# Designing a minibinder against a Spirosomataceae HsdR N-terminal domain protein

The target is a type I restriction enzyme HsdR N-terminal domain-containing protein from Spirosomataceae.

Target sequence: MDQLNLPSFDYKVKQVNGKPFIFDIIRKKYVSLSPEEWVRQHFIHLLITYYKYPKSLFAVETGMRYNKMARRTDIMILGRDGLPFLLVECKAPTIRISDATFAQISRYHFTIQPKFLAVTNGLQHFCFQALKGQIAYLDDFPIYQPQSDQEVK

Starting binder: MSLMERLERLGEEARRAARELGVEIEDIEFREEGGRVYATIIFKLDDEDRATFTITMPRSDKSELRMYLLIAFVKEYAKQLVEQKKREKALQ

Backbone model:
């Protein structure tokens, strides 16, 4: 698989009928390994290991049951309040991040309304914070802080 | 091309993109504060309906690329506003 601009991790891969599958630690099962899924699995590892997100906050089917918006390659993290906190759209490394990509992020903003939005193709990463009537491009991703769900002052 | 000429051209592109979707941009305000650039777009949907959208990003030498990303957000936001208005009219 392609080299990414993401930390390596100890992945589990097997062949099923000659096709590669990778173990998804959130879904607790092997899923078909595509270029998009390769990026998604690396980003899940990044969020857990380096940004300290608990696995229990990762939404599976329930968090992604929105009609046309449900995607296998998306990552959804819920806040402790059960609302969407971080939504990451994963693209294959061969897909250039473009204005069409940011149009899709804006659609998630108006439908799913996560507090943070991100897009990655495994080589370039973009993160945005959604505030009332505002989108703020960020220099880095939010680190999980269990006691920071509420604004003080 | 000067910074002012680039900002004017960007504003023209944004206005054109919104107009193609049936949305008029009433104003675009740029400001800089705390090392960040803010672009506030005021969309006029009809005589009484307006929507305001702000995009902010760190100030950097890569501002031109990030300004084109601004156009992508403007286009999608305008599309969302048009779709929202269609849904509201269908409920009448």
């Amino acid at each position: 698989m392609d080299q990414l601009n993401l930390p390596s991790f100890d992945y589990k891969v097997k062949q099923v009928n000659g096709k590669p599958f990778i173990f998804d630690i959130i879904r607790k099962k092997y899923v078909s390994l595509s270029p998009e899924e390769w990026v998604r699995q690396h980003f899940i590892h990044l969020l857990i290991t380096y940004y300290k997100y608990p696995k229990s906050l990762f939404a599976v089917e329930t968090g992604m049951r929105y009609n046309k918006m449900a995607r296998r390659t998306d990552i959804m993290i819920l806040g402790r309040d059960g609302l969407p906190f971080l939504l990451v759209e994963c693209k294959a490394p061969t897909i250039r991040i473009s204005d069409a990509t940011f149009a899709q992020i804006s659609r998630y903003h108006f439908t799913i309304q996560p507090k943070f939005l991100a897009v990655t193709n495994g080589l370039q990463h973009f993160c945005f914070q959604a505030l009332k009537g505002q989108i703020a491009y960020l220099d880095d991703f939010p680190i999980y802080q269990p006691q920071s769900d509420q604004e003080v002052k | 091309m000067s910074l002012m000429e680039r900002l004017e051209r960007l504003g023209e592109e944004a206005r054109r993109a919104a107009r193609e979707l049936g949305v008029e941009i009433e104003d675009i305000e740029f400001r800089e504060e705390g090392g960040r650039v803010y672009a506030t777009i005021i969309f006029k949907l009809d005589d009484e309906d307006r929507a305001t959208f702000t995009i902010t990003m760190p100030r950097s030498d890569k501002s031109e690329l990030r300004m084109y990303l601004l156009i992508a957000f403007v286009k999608e936001y305008a599309k969302q506003l048009v779709e929202q208005k269609k849904r509201e009219k269908a409920l009448q």

All structures and binding effects described here are computed, not measured.

## Threonine 54 to isoleucine

Following the substitution of threonine 54 to isoleucine, the binder is predicted to bind more weakly. This residue lies in the binder's third strand, hydrogen bonding backbone to backbone with target Gly133 and Ile135 and resting against Gln134. Isoleucine preserves all of this, and binder Ile55 gains contact with Ile135, so the contacts do not explain the decline. Thr54 stays.

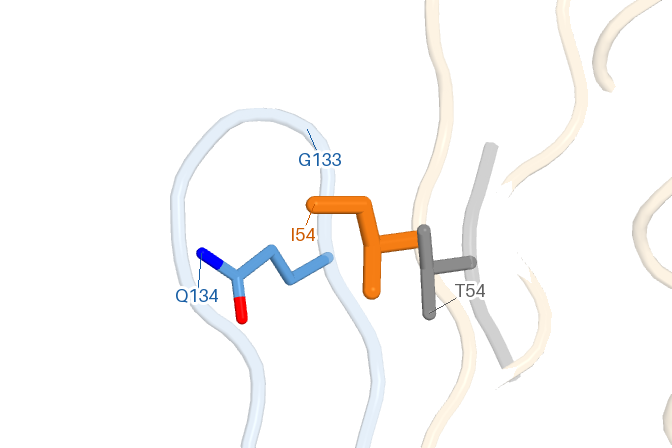
Threonine 54 to isoleucine beside target Gly133 and Gln134, with the old side chain gray, the new one orange and target residues blue. In every panel, a dashed line is a polar contact in that particular model; the text goes by what most predictions agree on, which may be fewer bonds.

## Phenylalanine 53 to isoleucine, proline 58 to phenylalanine

For phenylalanine 53 to isoleucine with proline 58 to phenylalanine, predicted binding moves sharply downward. In the starting design, these third-strand residues lie against target Ile135 and Tyr137, respectively. The candidate cannot be placed reliably on the target and is dropped. Losing a ring at one position or adding bulk at the other could each disturb the strand's fit.

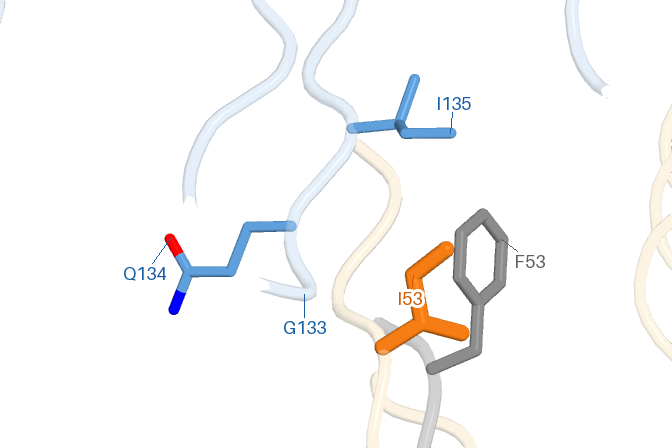
Phenylalanine 53 to isoleucine, with target Gly133, Gln134 and Ile135.

## Arginine 36 to tryptophan, glutamine 80 to glycine

Swapped into the best design so far, arginine 36 to tryptophan and glutamine 80 to glycine severely impair predicted binding. Arg36, in the binder's second strand, hydrogen bonds to the backbone of target Tyr137, while Gln80, in its second helix, meets target Phe110. No dependable complex emerges, and both substitutions are discarded. Tryptophan lacks arginine's flexible reach and glycine tends to loosen helices, so either may be responsible.

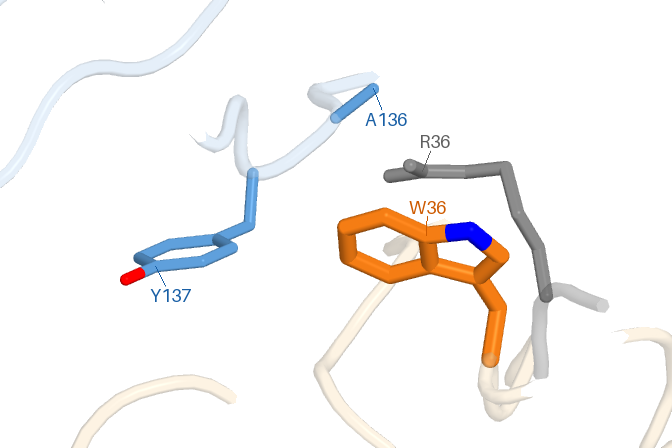
Arginine 36 to tryptophan, with target Ala136 and Tyr137.

## Arginine 66 to lysine, phenylalanine 73 to serine

By the model's reckoning, the candidate with arginine 66 to lysine and phenylalanine 73 to serine is a much weaker binder. Both sit in the second helix, where Arg66 contacts target Tyr137 and Phe73 contacts Ser106 and Ile135. With the substitutions, the binding arrangement becomes uncertain. Lysine retains the charge, whereas serine removes a large hydrophobic ring and seems the likelier cause, though the pair cannot be separated. Neither is kept.

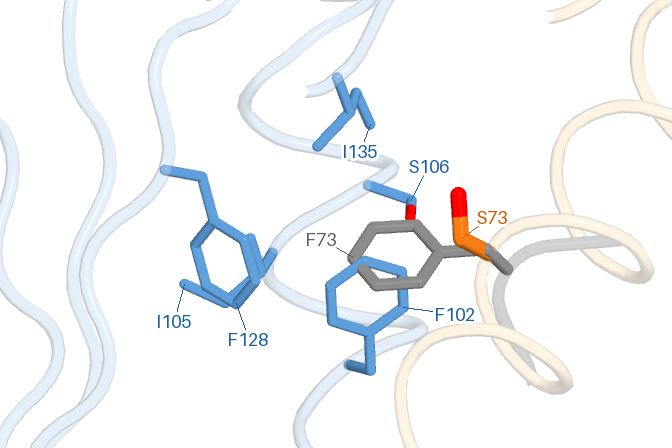
Phenylalanine 73 to serine, with target Phe102, Ile105, Ser106, Phe128 and Ile135.

## Threonine 52 to arginine

Here threonine 52 to arginine keeps predicted binding about steady. Thr52, in the third strand, has no lasting contact with the target, and arginine only grazes target Gly133. Binder Ile55 picks up contact with Ile135 without evident benefit. The position appears peripheral, and the starting design stands.

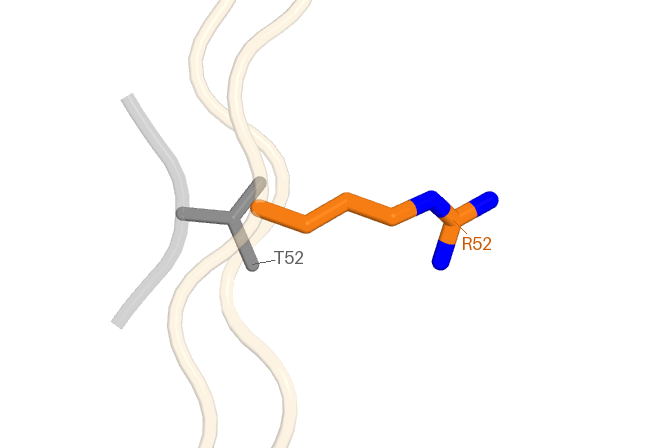
Threonine 52 to arginine, with no target residue near enough to draw.

## Phenylalanine 53 to tyrosine

Following phenylalanine 53 to tyrosine, the binder is expected to hold the target more strongly. Phenylalanine contacts only target Ile135. Tyrosine keeps that contact, adds Phe110, Gly133 and Gln134, and hydrogen bonds to His109, while binder Ile55 also settles against Ile135. The hydroxyl plausibly gives the ring a polar anchor on the target's helix. This candidate becomes the best design so far.

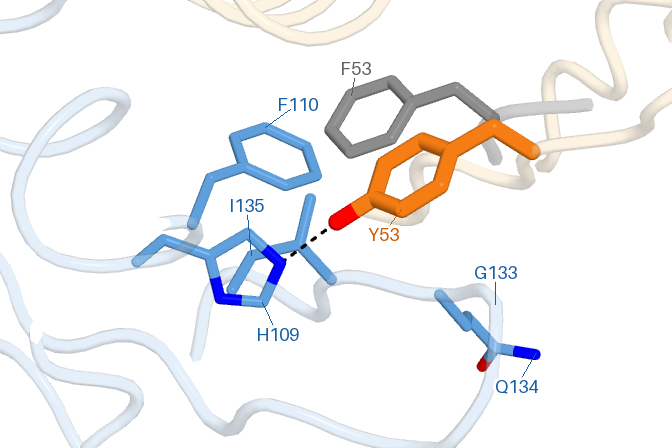
Phenylalanine 53 to tyrosine, with target His109, Phe110, Gly133, Gln134 and Ile135.

## Tyrosine 68 to histidine, glutamine 84 to glutamate

With tyrosine 68 to histidine and glutamine 84 to glutamate, both in the second helix, the predicted direction of binding is upward. Tyr68 merely brushes target Asp99, whereas histidine sits against it and forms a hydrogen bond. Position 84 has no stable target contact before or after, and binder Leu65 loses contact with target Phe126. Histidine's pairing with the carboxylate is the visible explanation, but an indirect contribution from glutamate cannot be excluded. Both join Tyr53 in the best design so far.

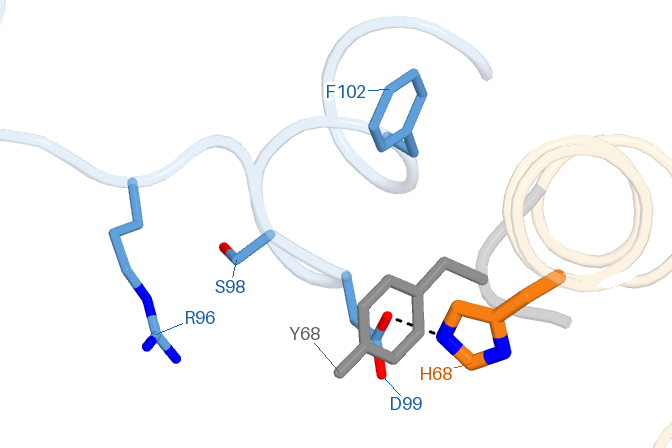
Tyrosine 68 to histidine, with target Arg96, Ser98, Asp99 and Phe102.

## Tyrosine 77 to glutamine

Introduced into the best design so far, tyrosine 77 to glutamine greatly boosts predicted binding. Tyr77, in the second helix, leans on target Phe110. Glutamine instead hydrogen bonds with both the side chain and backbone of target Ser106, which suits an amide able to donate and accept.

The effects spread. Binder Leu69 gains target Ser98, and Leu70 gains Phe102 and Ile135. Meanwhile, binder Arg36 loses its bond to Tyr137, and Tyr53 loses its bond to His109 and its contact with Phe110. The slimmer side chain may let the helix seat more closely, outweighing those losses. Gln77 is carried forward.

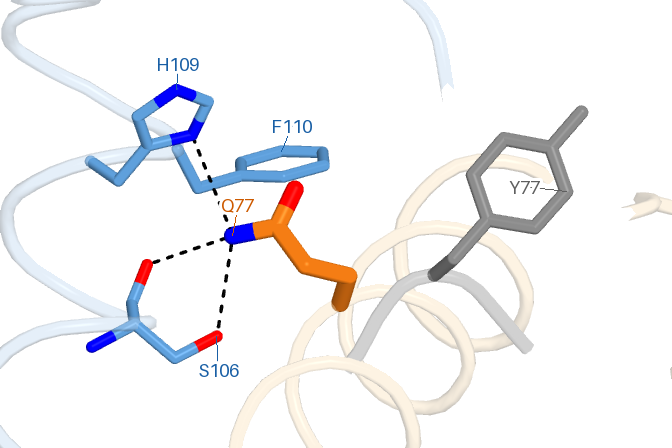
Tyrosine 77 to glutamine, with target Ser106, His109 and Phe110.

## Tyrosine 53 to serine

The model rates the tyrosine 53 to serine candidate a far weaker binder than the best design so far. Tyr53 now contacts only target Gly133, yet serine leaves the binder without a credible placement. A hydroxyl alone evidently does not suffice, and the ring may support the binder's own structure as well as the interface. Tyr53 stays.

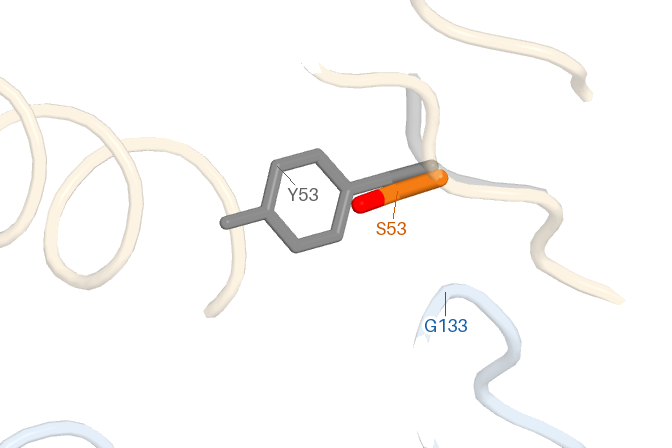
Tyrosine 53 to serine, with target Gly133.

## Alanine 72 to valine

Here alanine 72 to valine leaves predicted binding essentially level. Ala72, in the second helix, touches target Asp99, and valine extends this to Phe102 and Ala103. Binder His68, whose bond to Asp99 has lapsed in the best design so far, regains it. There appears to be room for valine, but the extra contacts bring no clear gain, and alanine remains.

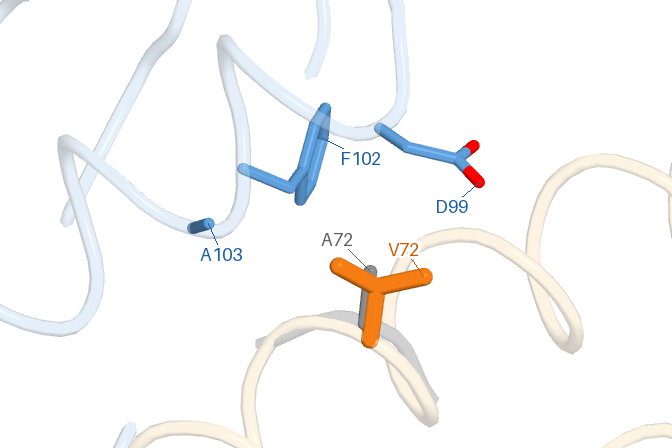
Alanine 72 to valine, with target Asp99, Phe102 and Ala103.

## Histidine 68 to arginine

After histidine 68 to arginine, the binder is predicted to bind about as strongly as before. Histidine now only skims target Asp99, while arginine lies against it and forms a salt bridge. The cost of desolvating the charges and ordering a long side chain may cancel the attraction. His68 is retained.

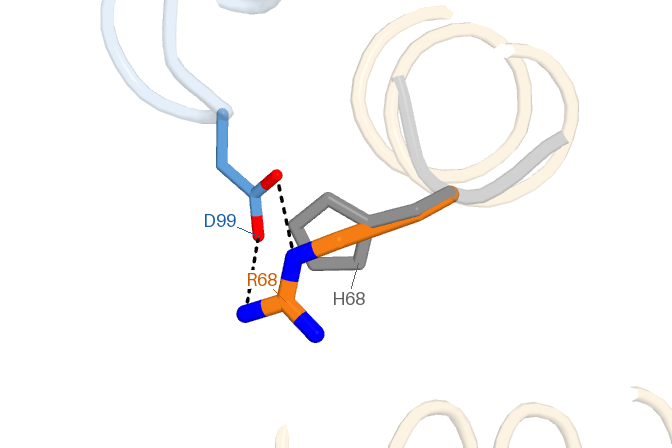
Histidine 68 to arginine, with target Asp99.

## Glutamate 12 to arginine, glutamine 77 to alanine

For glutamate 12 to arginine with glutamine 77 to alanine, computed binding heads steeply downward. Position 12, in the first helix, makes no persistent target contact either way. Alanine gives up the hydrogen bonds to target Ser106 and touches Phe110 instead. Binder Arg66 loses its salt bridge to target Asp139, Leu69 loses Ser98, and Leu70 loses Phe102.

Some earlier contacts return, including binder Arg36 with target Tyr137 and binder Tyr53 with Phe110. This partial reversal suggests that glutamine offers more than reduced bulk, although Arg12 may share the blame. The candidate is set aside.

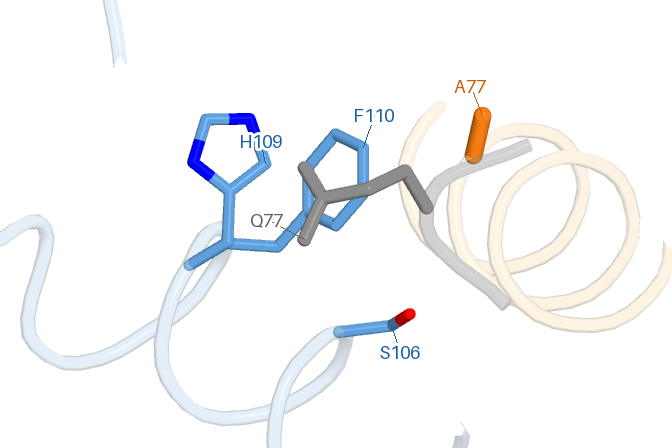
Glutamine 77 to alanine, with target Ser106, His109 and Phe110.

## Phenylalanine 73 to tyrosine

Swapped into the best design so far, phenylalanine 73 to tyrosine does not appreciably alter predicted binding. Phe73 now occupies a pocket between the target's helix and strands, lined by Phe102, Ile105, Ser106, His109, Leu117, Phe128, Ala130 and Ile135. Tyrosine retains Phe102, Ser106, Phe128 and Ile135, along with a backbone hydrogen bond to Ser106. The ring seems to be what matters, and the hydroxyl gains no target partner. Phe73 stays.

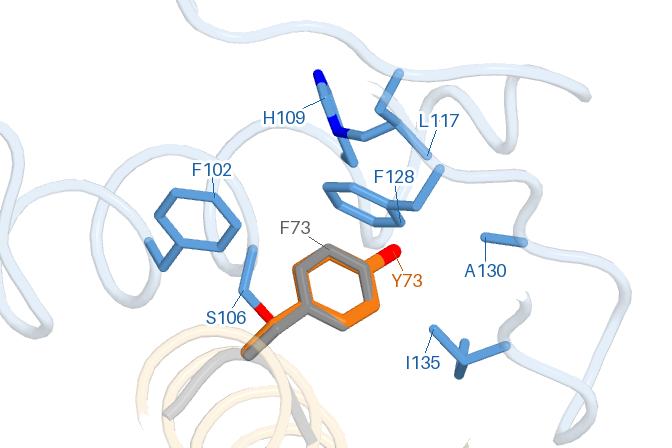
Phenylalanine 73 to tyrosine, with target Phe102, Ser106, His109, Leu117, Phe128, Ala130 and Ile135.

## Phenylalanine 73 to leucine

By the model's estimate, phenylalanine 73 to leucine makes a weaker binder. Leucine preserves the backbone bond to target Ser106 and contacts with Phe102, Ser106 and Phe128, but loses the rest, including Ile135, which both aromatic residues reach. It probably underfills the pocket, so phenylalanine is kept.

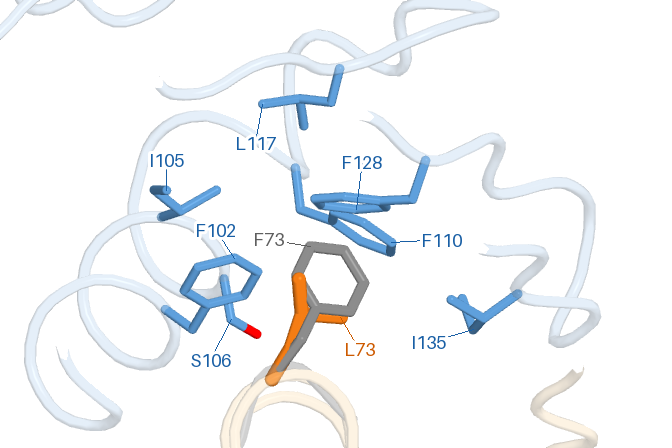
Phenylalanine 73 to leucine, with target Phe102, Ile105, Ser106, Phe110, Leu117, Phe128 and Ile135.

## Threonine 56 to isoleucine, glutamine 77 to alanine

Here threonine 56 to isoleucine with glutamine 77 to alanine lowers predicted binding drastically. In the third strand, isoleucine preserves threonine's backbone bonds to target Ile135 and Tyr137 and its contact with Ala136. Alanine again trades the Ser106 bonds for contact with Phe110.

The binder shifts on the target. Its Tyr53 moves from Gly133 to Phe110, Pro58 replaces Met57 against Tyr137, Thr54 gains Gln134, and Arg66 loses its hydrogen bond to Tyr137. Ala77 is the common suspect in this and the earlier pairing, though it is not tested alone. Neither substitution is adopted.

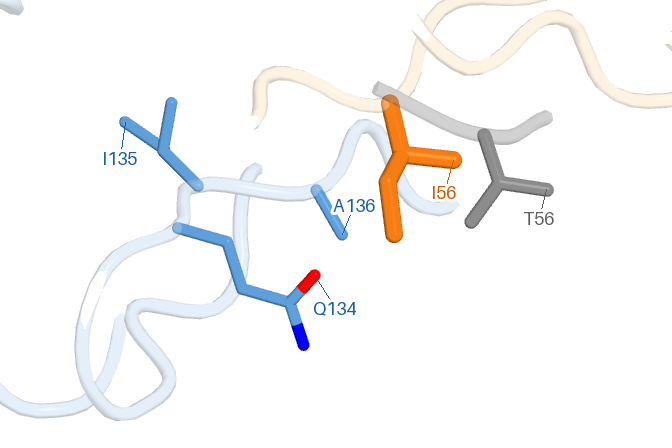
Threonine 56 to isoleucine, with target Gln134, Ile135 and Ala136.

## Methionine 57 to isoleucine, leucine 69 to arginine

Following methionine 57 to isoleucine and leucine 69 to arginine, the binder is predicted to bind far more weakly. Met57, in the third strand, rests on target Tyr137, and Leu69, in the second helix, meets Ser98, Phe102 and Phe126. The candidate has no trustworthy bound position and is dropped. Burying a charge among aromatic rings is a plausible cause, but branching at position 57 could also contribute.

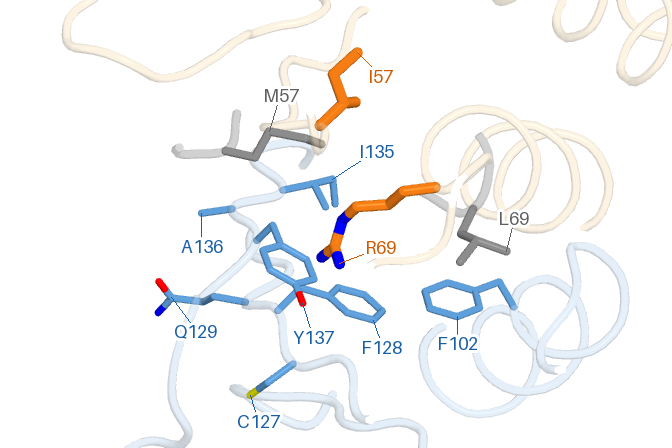
Leucine 69 to arginine and methionine 57 to isoleucine, laid onto the earlier design's pose, with target Phe102, Phe128, Ile135 and Tyr137 among the residues drawn.

## The final design and what the target wants

The best design overall carries Tyr53, His68, Gln77 and Glu84. It is predicted to bind far more strongly than the start, with a confidently modelled interface.

Final binder: MSLMERLERLGEEARRAARELGVEIEDIEFREEGGRVYATIIFKLDDEDRATYTITMPRSDKSELRMHLLIAFVKEQAKQLVEEKKREKALQ

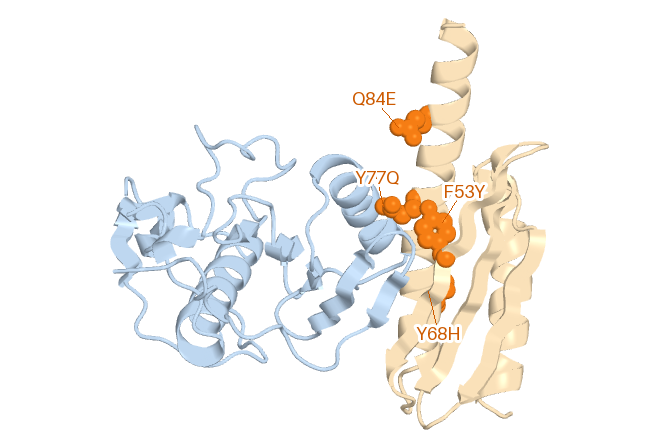
The final complex, with the target pale blue, the binder pale orange and side chains that differ from the start as orange spheres.

The predictions favor a binder that pairs a strand with the target's Gly133 to Tyr137 stretch and lays a helix over the neighboring hydrophobic surface. Binder Thr54 and Thr56 supply the backbone pairing, flanked by Ile55, Met57 and an aromatic residue at 53, preferably tyrosine.

On the binder's helix, the predictions favor phenylalanine or tyrosine at 73 to fill the pocket and glutamine at 77 to engage target Ser106. Leu65, Leu69, Leu70 and Val74 provide the surrounding hydrophobic contact, while Gln80 and Leu81 cover target Phe110. Binder Arg66 and Glu76 form salt bridges with target Asp139 and Arg107, though neither is tested alone. Binder positions 52, 68 and 72 tolerate some variation, but added contacts there do not reliably improve predicted binding.

The predictions argue against serine at binder position 53, isoleucine at 54 and leucine at 73. Serine at 73, alanine at 77 and arginine at 69 also look unfavorable, with the caution that each appears only alongside another substitution.